# Mutations at the interface of an antibody Fv and small nuclear ribonucleoprotein E

The target was small nuclear ribonucleoprotein E from Bilateria, a subunit of the spliceosomal Sm ring. Its site combined a largely hydrophobic helix face, neighbouring strands and charged loops.

Target sequence: MTYKTENVRKFNLLPINVLFRCLVNKSRIQVWLRDNVNLRIEGTLLGFDEHFNLVLDDAERVEKHKARKMLGRTFVKGESLILVRSIDGASVA

Starting Fv: VH: EVQLVESGGGLVQPGGSLRLSCAASGFTSGYYDDNWVRQAPGKGLEWVSYISQDGDFIYYADSVKGRFTISRDNAKNSLYLQMNSLRAEDTAVYYCARINYRLRRGYAFDHWGQGTLVTVSS VL: DIQLTQSPSSLSASVGDRVTITCQASQDIGSNLNWYQQKPGKAPKLLIYDASTLHTGVPSRFSGSGSGTDFTFTISSLQPEDIATYYCQQGLGIFKVTFGGGTKVEIK

Backbone model:
Amino acid sequence: MTYKTENVRKFNLLPINVLFRCLVNKSRIQVWLRDNVNLRIEGTLLGFDEHFNLVLDDAERVEKHKARKMLGRTFVKGESLILVRSIDGASVA
Amino acid sequence: EVQLVESGGGLVQPGGSLRLSCAASGFTSGYYDDNWVRQAPGKGLEWVSYISQDGDFIYYADSVKGRFTISRDNAKNSLYLQMNSLRAEDTAVYYCARINYRLRRGYAFDHWGQGTLVTVSS
Amino acid sequence: DIQLTQSPSSLSASVGDRVTITCQASQDIGSNLNWYQQKPGKAPKLLIYDASTLHTGVPSRFSGSGSGTDFTFTISSLQPEDIATYYCQQGLGIFKVTFGGGTKVEIK
Repeated sequence: MTYKTENVRKFNLLPINVLFRCLVNKSRIQVWLRDNVNLRIEGTLLGFDEHFNLVLDDAERVEKHKARKMLGRTFVKGESLILVRSIDGASVA
Repeated sequence: EVQLVESGGGLVQPGGSLRLSCAASGFTSGYYDDNWVRQAPGKGLEWVSYISQDGDFIYYADSVKGRFTISRDNAKNSLYLQMNSLRAEDTAVYYCARINYRLRRGYAFDHWGQGTLVTVSS
Repeated sequence: DIQLTQSPSSLSASVGDRVTITCQASQDIGSNLNWYQQKPGKAPKLLIYDASTLHTGVPSRFSGSGSGTDFTFTISSLQPEDIATYYCQQGLGIFKVTFGGGTKVEIK
């Protein structure tokens, strides 16, 4: 999963309905960050607010060419988000 | 036996302050998030505030935001609610309620204290 | 915000009767609904979580079902000790927890 500019068109549409469905389904999500395109944060969505600030549980820092790092419960500022997507069903042992 | 015990309730005038405490005992070492939930006389349950086990994540109901402060002292196994600028509509029994978030029981409150009554009246 | 509407607000039934309480959510919440029993003068007690899973130590006469927006709580054979108010609660996350209005159950 190589992140490039062609994925940028999705970040302009962070519809509240997508986040709500992830909350309902207890989905594990992947978050792409505006200031670091090589960094992903994955975790279970515990909640979000009207500014799209997110609280994730069992979060992991995922970087290209690095081992995953456990972060635990993690806050992600909404202004830092490019894209949020569900990764349920993806096994990452 | 596991217990949550609230204290600090009482009668206070509008605009006054109270500090509620909740002492936890009998819980094994675990991962607990804590909440305050209140119930006005003859009414239903209303969530008030949440604090994570490490104290880093705190949220309030809109009706109390800016007036109430939740905190915890893990060394004393205690949860607190500082209530300032109290109003008549804050009159309620206040419960502390606990989730073992590692077990993920549907974000359900599986342990409750007995409650402490706060009455805000002239 | 998610609104929960319980029906009925109160009911009266005989020992041994089947009692059914409903909870309707304003939006599809999947199976994220919990049920509590609150006896007079006592704190609430968790009975059912995730719509249908019985909490440890809860008698099997209690059950729950449903998903989406429509949920049902059932007492298969009402006992005298089941006099209480029952509440549903949406368990979506750590923000803005919502309870239903409650259903008071009495014995005839």

All structures and outcomes described here were computed, so gains and losses reflect predictions and not measured affinities. Binder residues carry the prefix H: (heavy chain) or L: (light chain), target residues carry none, and numbering is sequential along each chain. Each candidate was made from, and compared with, the best design at that point, called the parent.

## Loops facing the helix and adjoining strands

H:Arg105Gly, in CDR-H3, gave a predicted loss. The arginine had made no stable target contact, and the glycine only grazed Lys26, so the contacts did not explain the result. Glycine may have made the loop too flexible. The starting design remained the parent.

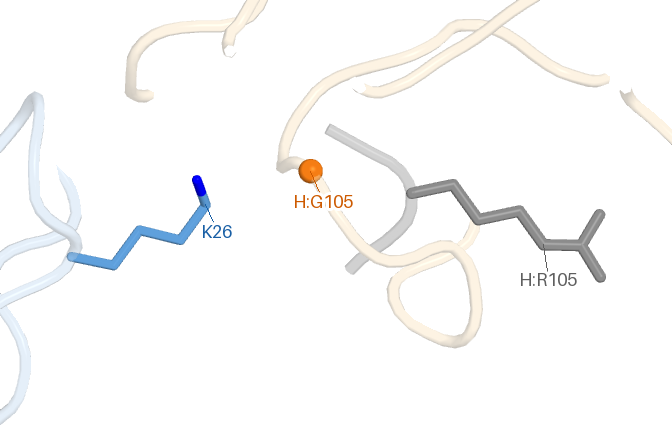
H:Arg105Gly near target Lys26, with the old side chain in gray, the new residue in orange and the target in blue. Here and below, any dashes link polar atoms that lie close in one sampled model; a bond that most other predictions lack is treated as absent in the text.

L:Asp28Asn, in CDR-L1, left the prediction essentially unchanged and was not retained. The aspartate had formed a salt bridge and a backbone hydrogen bond with Arg21, whereas the neutral asparagine only brushed Phe20 and Val24. Elsewhere, H:Lys65 gained a salt bridge to Glu50. Either the Arg21 pairing contributed little, as is common for exposed charges, or the new bridge offset its removal.

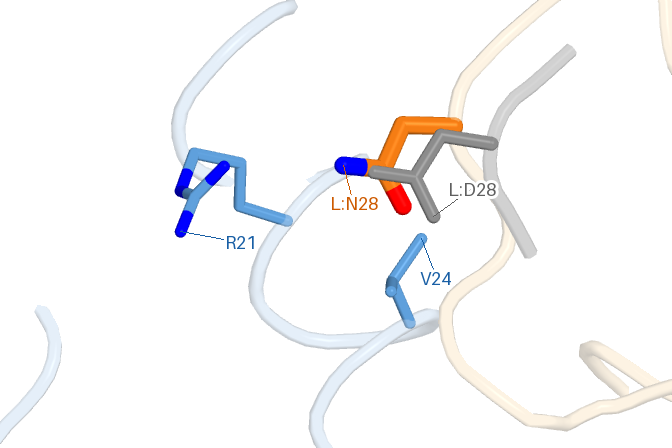
L:Asp28Asn with target Arg21 and Val24.

L:Ile94Val, in CDR-L3, made no appreciable predicted difference, and the parent stood. Valine, shorter by a methylene group, gave up the contact with Val55 but still rested against Leu46 and kept the main-chain hydrogen bond to it. Either β-branched side chain appeared adequate for this pairing with the target strand.

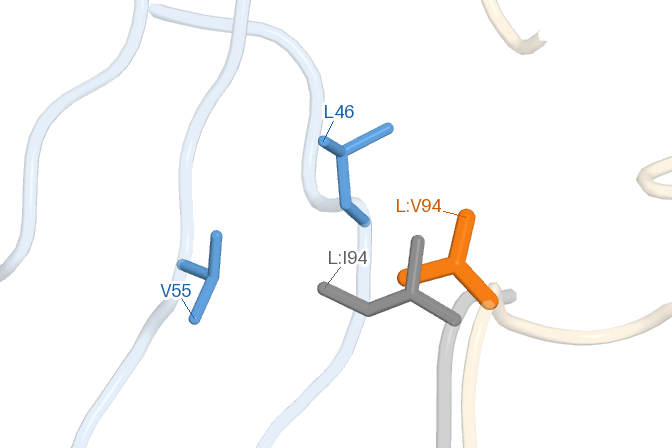
L:Ile94Val beside target Leu46 and Val55.

## The surroundings of Arg73 and the helix face

Together, H:Tyr50Phe, H:Phe57Tyr, H:Tyr107Lys and L:Leu92Ala produced a large predicted loss and were discarded. No reliable binding geometry emerged, so only the parent's contacts could be read. In CDR-H2, H:Tyr50 had hydrogen-bonded to Arg73, and H:Phe57 had lain against Arg73 and Phe75. H:Tyr107 in CDR-H3 had covered Leu46, and L:Leu92 in CDR-L3 had covered the helix. Removing a hydrogen-bonding hydroxyl or reducing hydrophobic cover could each have been costly, but no single mutation could be blamed.

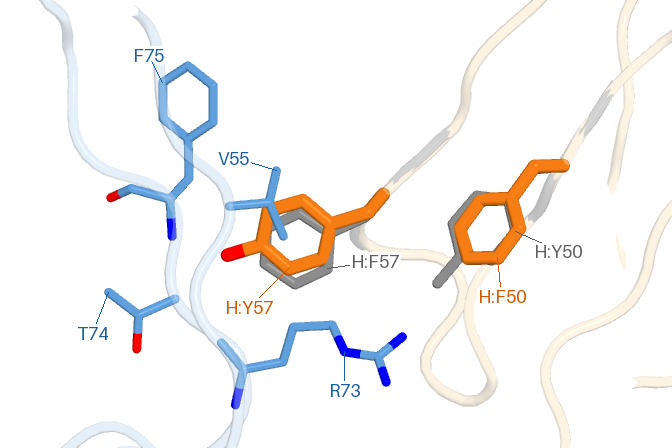
H:Phe57Tyr and H:Tyr50Phe overlaid on the parent's pose, with target Val55, Arg73, Thr74 and Phe75.

L:Leu92Phe alone caused a large predicted loss. The leucine had nestled among Phe20, Leu23 and Val24, with a backbone hydrogen bond to Lys26, while the variant could not be placed with confidence. Since phenylalanine is also hydrophobic, the likely problem was the bulk and rigid shape of its ring. Leucine was kept.

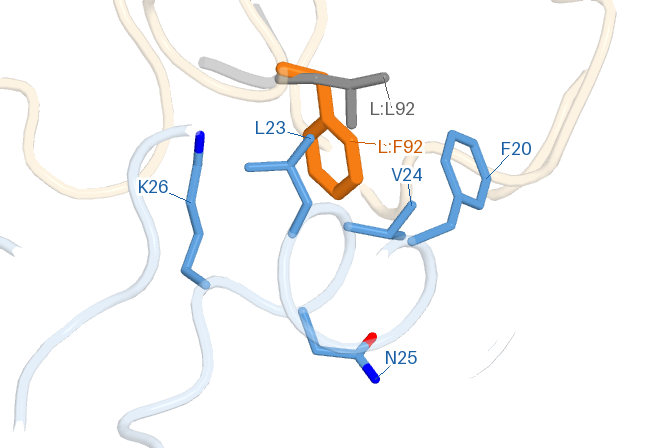
L:Leu92Phe overlaid on the parent's pose, with target Phe20, Leu23, Val24, Asn25 and Lys26.

A large predicted loss followed H:Asp33Phe in CDR-H1. The aspartate had formed a salt bridge with Arg73, and its replacement left the complex without a dependable model. Phenylalanine probably deprived the arginine of a countercharge and may also have crowded it. The parent was unchanged.

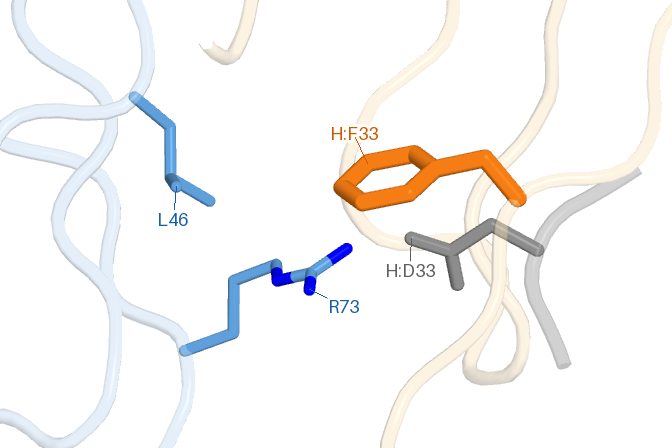
H:Asp33Phe overlaid on the parent's pose, with target Leu46 and Arg73.

The candidate combining H:Phe57Leu, L:Asn32Phe, L:Gly91Gln and L:Gly93Glu showed a large predicted loss and was dropped. Its position on the target was uncertain. In the parent, H:Phe57 had contacted Arg73 and Phe75, L:Asn32 had hydrogen-bonded to the Val24 backbone, and L:Gly91 had made a backbone hydrogen bond to Lys26. L:Gly93 had lightly touched Leu23, Lys26 and Leu46. Larger residues may not have fitted where CDR-L3 ran so close to the target, although the individual effects could not be separated.

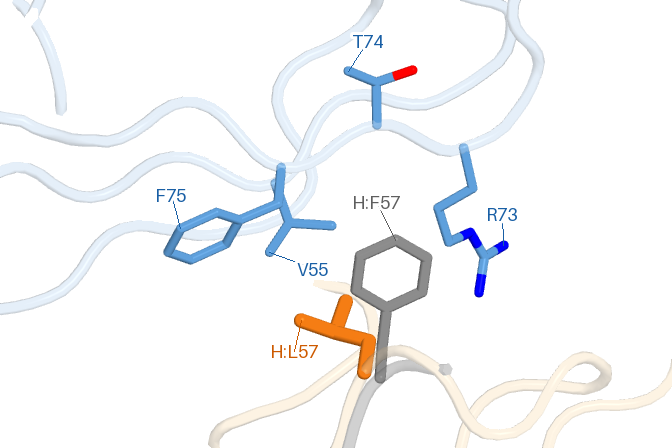
H:Phe57Leu overlaid on the parent's pose, with target Val55, Arg73, Thr74 and Phe75.

## The heavy-chain loops and the strand surface

H:Tyr59Leu, in CDR-H2, yielded a predicted gain, and this candidate became the parent. The tyrosine had leaned on Val55, whereas the leucine only skimmed Asp49. Around it, H:Phe57 gained contacts with Phe48 and Asn53, H:Lys65 paired with Glu50, and L:Phe95 lost contact with Gly47. The smaller side chain may have helped indirectly, by letting its neighbours settle differently against the strands.

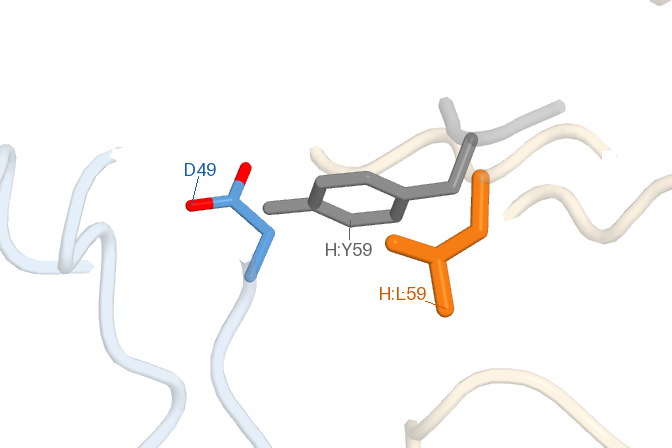
H:Tyr59Leu near target Asp49.

At the adjacent position, H:Ile58Thr led to a predicted loss and was not adopted. Neither residue contacted the target steadily. However, H:Phe57 lost its contacts with Phe48, Asp49 and Asn53, while L:Phe95 picked up Gly47 and Asp49. In this background, the smaller, more polar threonine may have changed how CDR-H2 presented its aromatic ring.

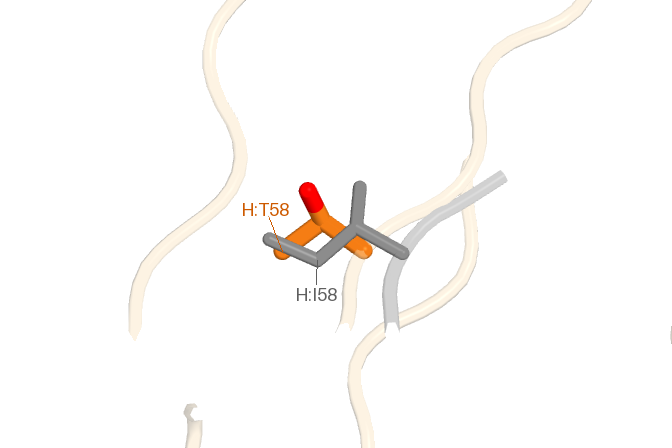
H:Ile58Thr, with no target residue close enough to be drawn.

For H:Asp34Met, in CDR-H1, the outcome was a large predicted loss, and the parent stayed in place. The aspartate had no persistent target contact, and the variant had no trustworthy bound arrangement. The contacts therefore offered no explanation.

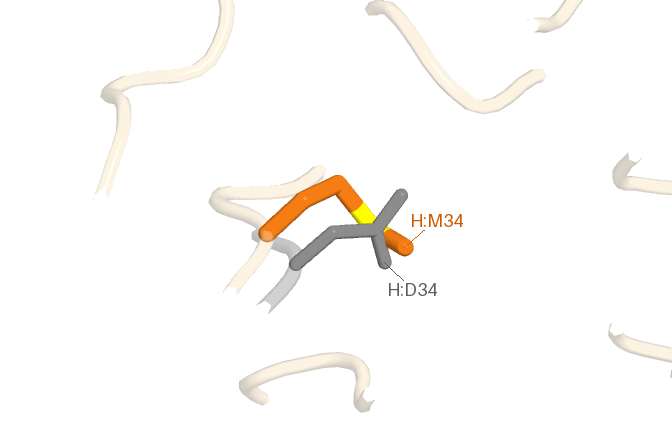
H:Asp34Met, with no target residue within drawing range.

Combining H:Asp34Met, H:Ile58Thr, H:Tyr101Leu and L:Val97Pro brought a predicted gain, and all four passed into the new parent. Only H:Leu101, in CDR-H3, engaged the target steadily: it met Leu46, a suitable aliphatic partner, where the tyrosine had lain against Arg73. Contacts also formed between H:Arg104 and Asp57, H:Tyr107 and Lys26, and L:Phe95 and Gly47, while H:Phe57 left Phe48, Asp49 and Asn53.

H:Asp34Met and H:Ile58Thr had each been unfavorable alone, so their costs were either outweighed or altered in this combination. The new leucine contact and a stiffening of CDR-L3 by proline were plausible contributors, but neither mutation was tested separately.

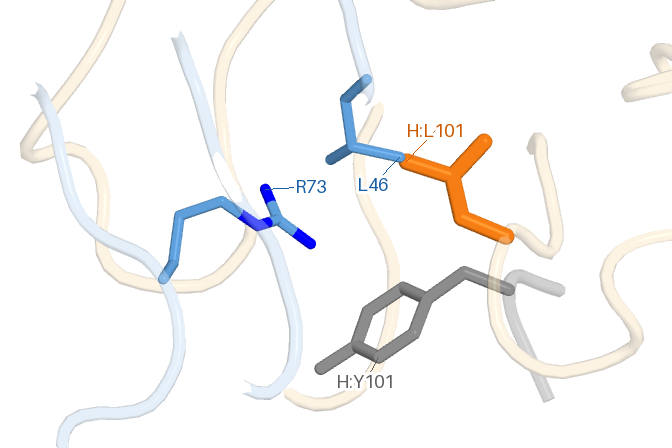
H:Tyr101Leu with target Leu46 and Arg73.

## Leu46 and the charged target loops

H:Tyr107Pro, in CDR-H3, resulted in a large predicted loss and was set aside. The tyrosine had spanned Lys26 and Leu46, whereas proline made no lasting contact. H:Arg104 also lost its salt bridges to Asp57 and Asp58, and new contacts from L:Phe95 to Phe20 and Leu23 did not compensate. Both the missing ring and proline's constrained backbone could have disturbed the loop.

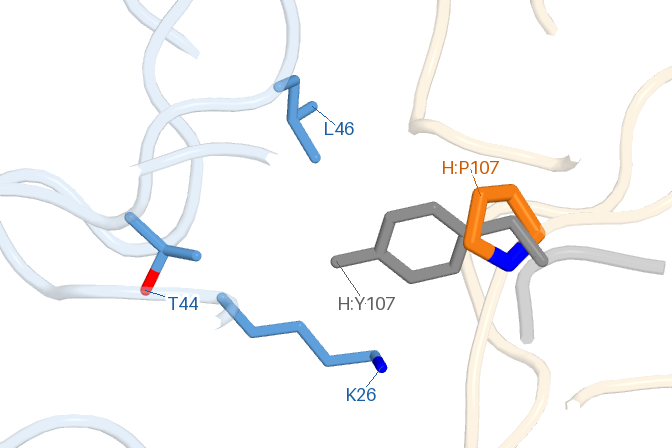
H:Tyr107Pro with target Lys26, Thr44 and Leu46.

With H:Tyr107Gly, the predicted loss was again large, and tyrosine was retained. Glycine kept neither the Lys26 nor the Leu46 contact. H:Arg104 parted from Asp57 and H:Tyr50 lost its hydrogen bond to Arg73, although H:Arg105 reached Lys26 and H:Lys65 bridged to Glu50. Because a rigid and a flexible replacement both fared poorly, the likeliest common cause was removal of the tyrosine side chain, which can cover nonpolar surface on both lysine and leucine.

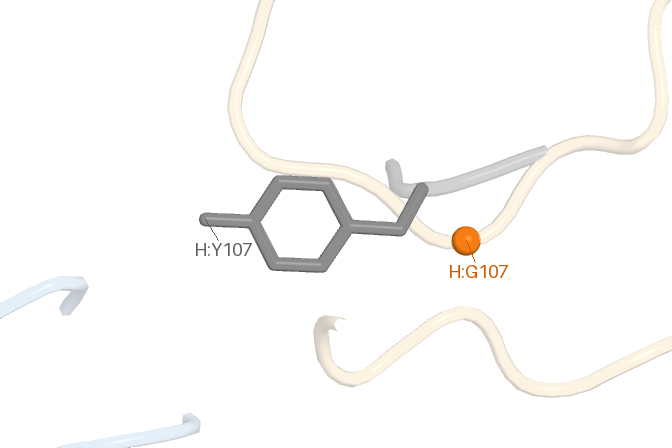
H:Tyr107Gly, with no target residue near enough to appear.

H:Asp33Ser incurred a large predicted loss, leaving the parent as it was. Serine could not reproduce the salt bridge to Arg73, and no credible placement of the binder was found. A small polar residue had now failed at the same position as bulky phenylalanine, which pointed to the missing negative charge more than to crowding.

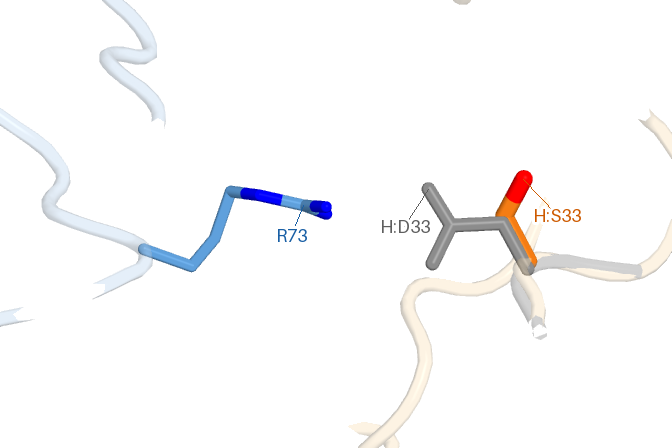
H:Asp33Ser overlaid on the parent's pose, with target Arg73.

H:Ile99Leu, in CDR-H3, gave a predicted gain and was carried forward. Neither isomer held a contact with the target, but H:Arg102 took over the salt bridges to Asp57 and Asp58 from H:Arg104. Moving the side-chain branch point near the base of the loop may have presented a better-placed arginine to the acidic pair.

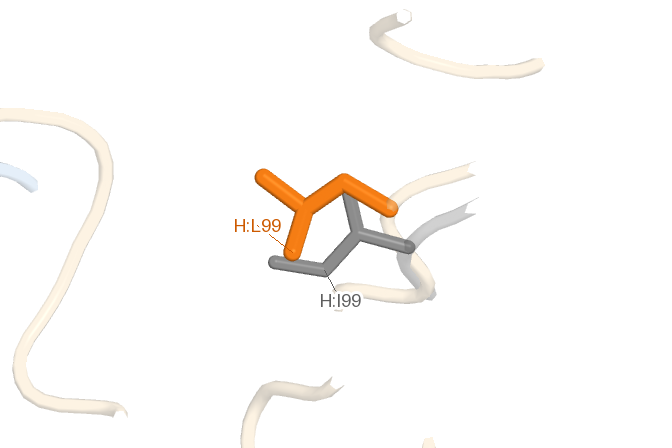
H:Ile99Leu, with no target residue close enough to be shown.

## The assembled interface

The best design carried H:Asp34Met, H:Ile58Thr, H:Tyr59Leu, H:Ile99Leu, H:Tyr101Leu and L:Val97Pro. It showed a large predicted gain over the starting Fv, and its interface was modelled with confidence.

Final Fv: VH: EVQLVESGGGLVQPGGSLRLSCAASGFTSGYYDMNWVRQAPGKGLEWVSYISQDGDFTLYADSVKGRFTISRDNAKNSLYLQMNSLRAEDTAVYYCARLNLRLRRGYAFDHWGQGTLVTVSS VL: DIQLTQSPSSLSASVGDRVTITCQASQDIGSNLNWYQQKPGKAPKLLIYDASTLHTGVPSRFSGSGSGTDFTFTISSLQPEDIATYYCQQGLGIFKPTFGGGTKVEIK

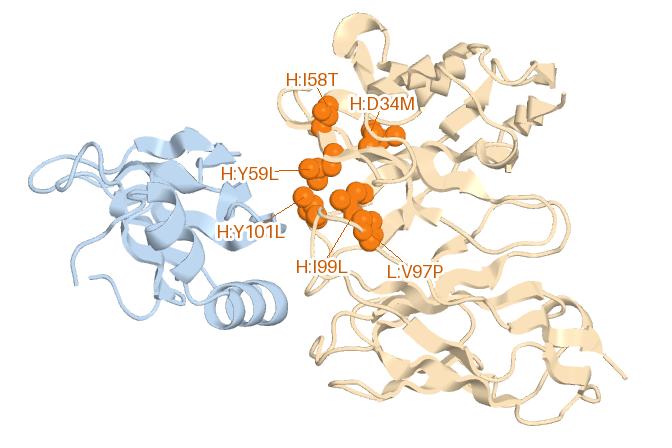
The final complex, with the target in pale blue, the binder in pale orange and side chains that differ from the start as orange spheres.

At the target's charged loops, the predictions favored an aspartate at H:33 facing Arg73, accompanied by a hydrogen bond from H:Tyr50, and a CDR-H3 arginine facing Asp57 and Asp58. Around Leu46 they favored hydrophobic cover, most clearly from H:Tyr107, joined in the best design by H:Leu101. Isoleucine and valine served about equally at L:94, whose backbone paired with Leu46. The aromatic H:Phe57 met Phe75, and L:Phe95 lay along Gly47 to Asp49 and Val55, although neither was tested alone.

On the helix, the predictions favored leucine at L:92 against Phe20, Leu23 and Val24. L:Ile2 and L:Gln27 added cover over Phe20, and L:Asn32 supplied hydrogen bonds to Val24 and Lys26, while the charge of L:Asp28 appeared dispensable. Leucines at H:59 and H:99 were preferred despite making little or no direct contact.

The predictions disfavored neutral replacements for H:Asp33, proline or glycine in place of H:Tyr107, glycine at H:105 and phenylalanine at L:92. H:Met34 and H:Thr58 were disfavored singly and accepted only in combination with H:Leu101 and L:Pro97.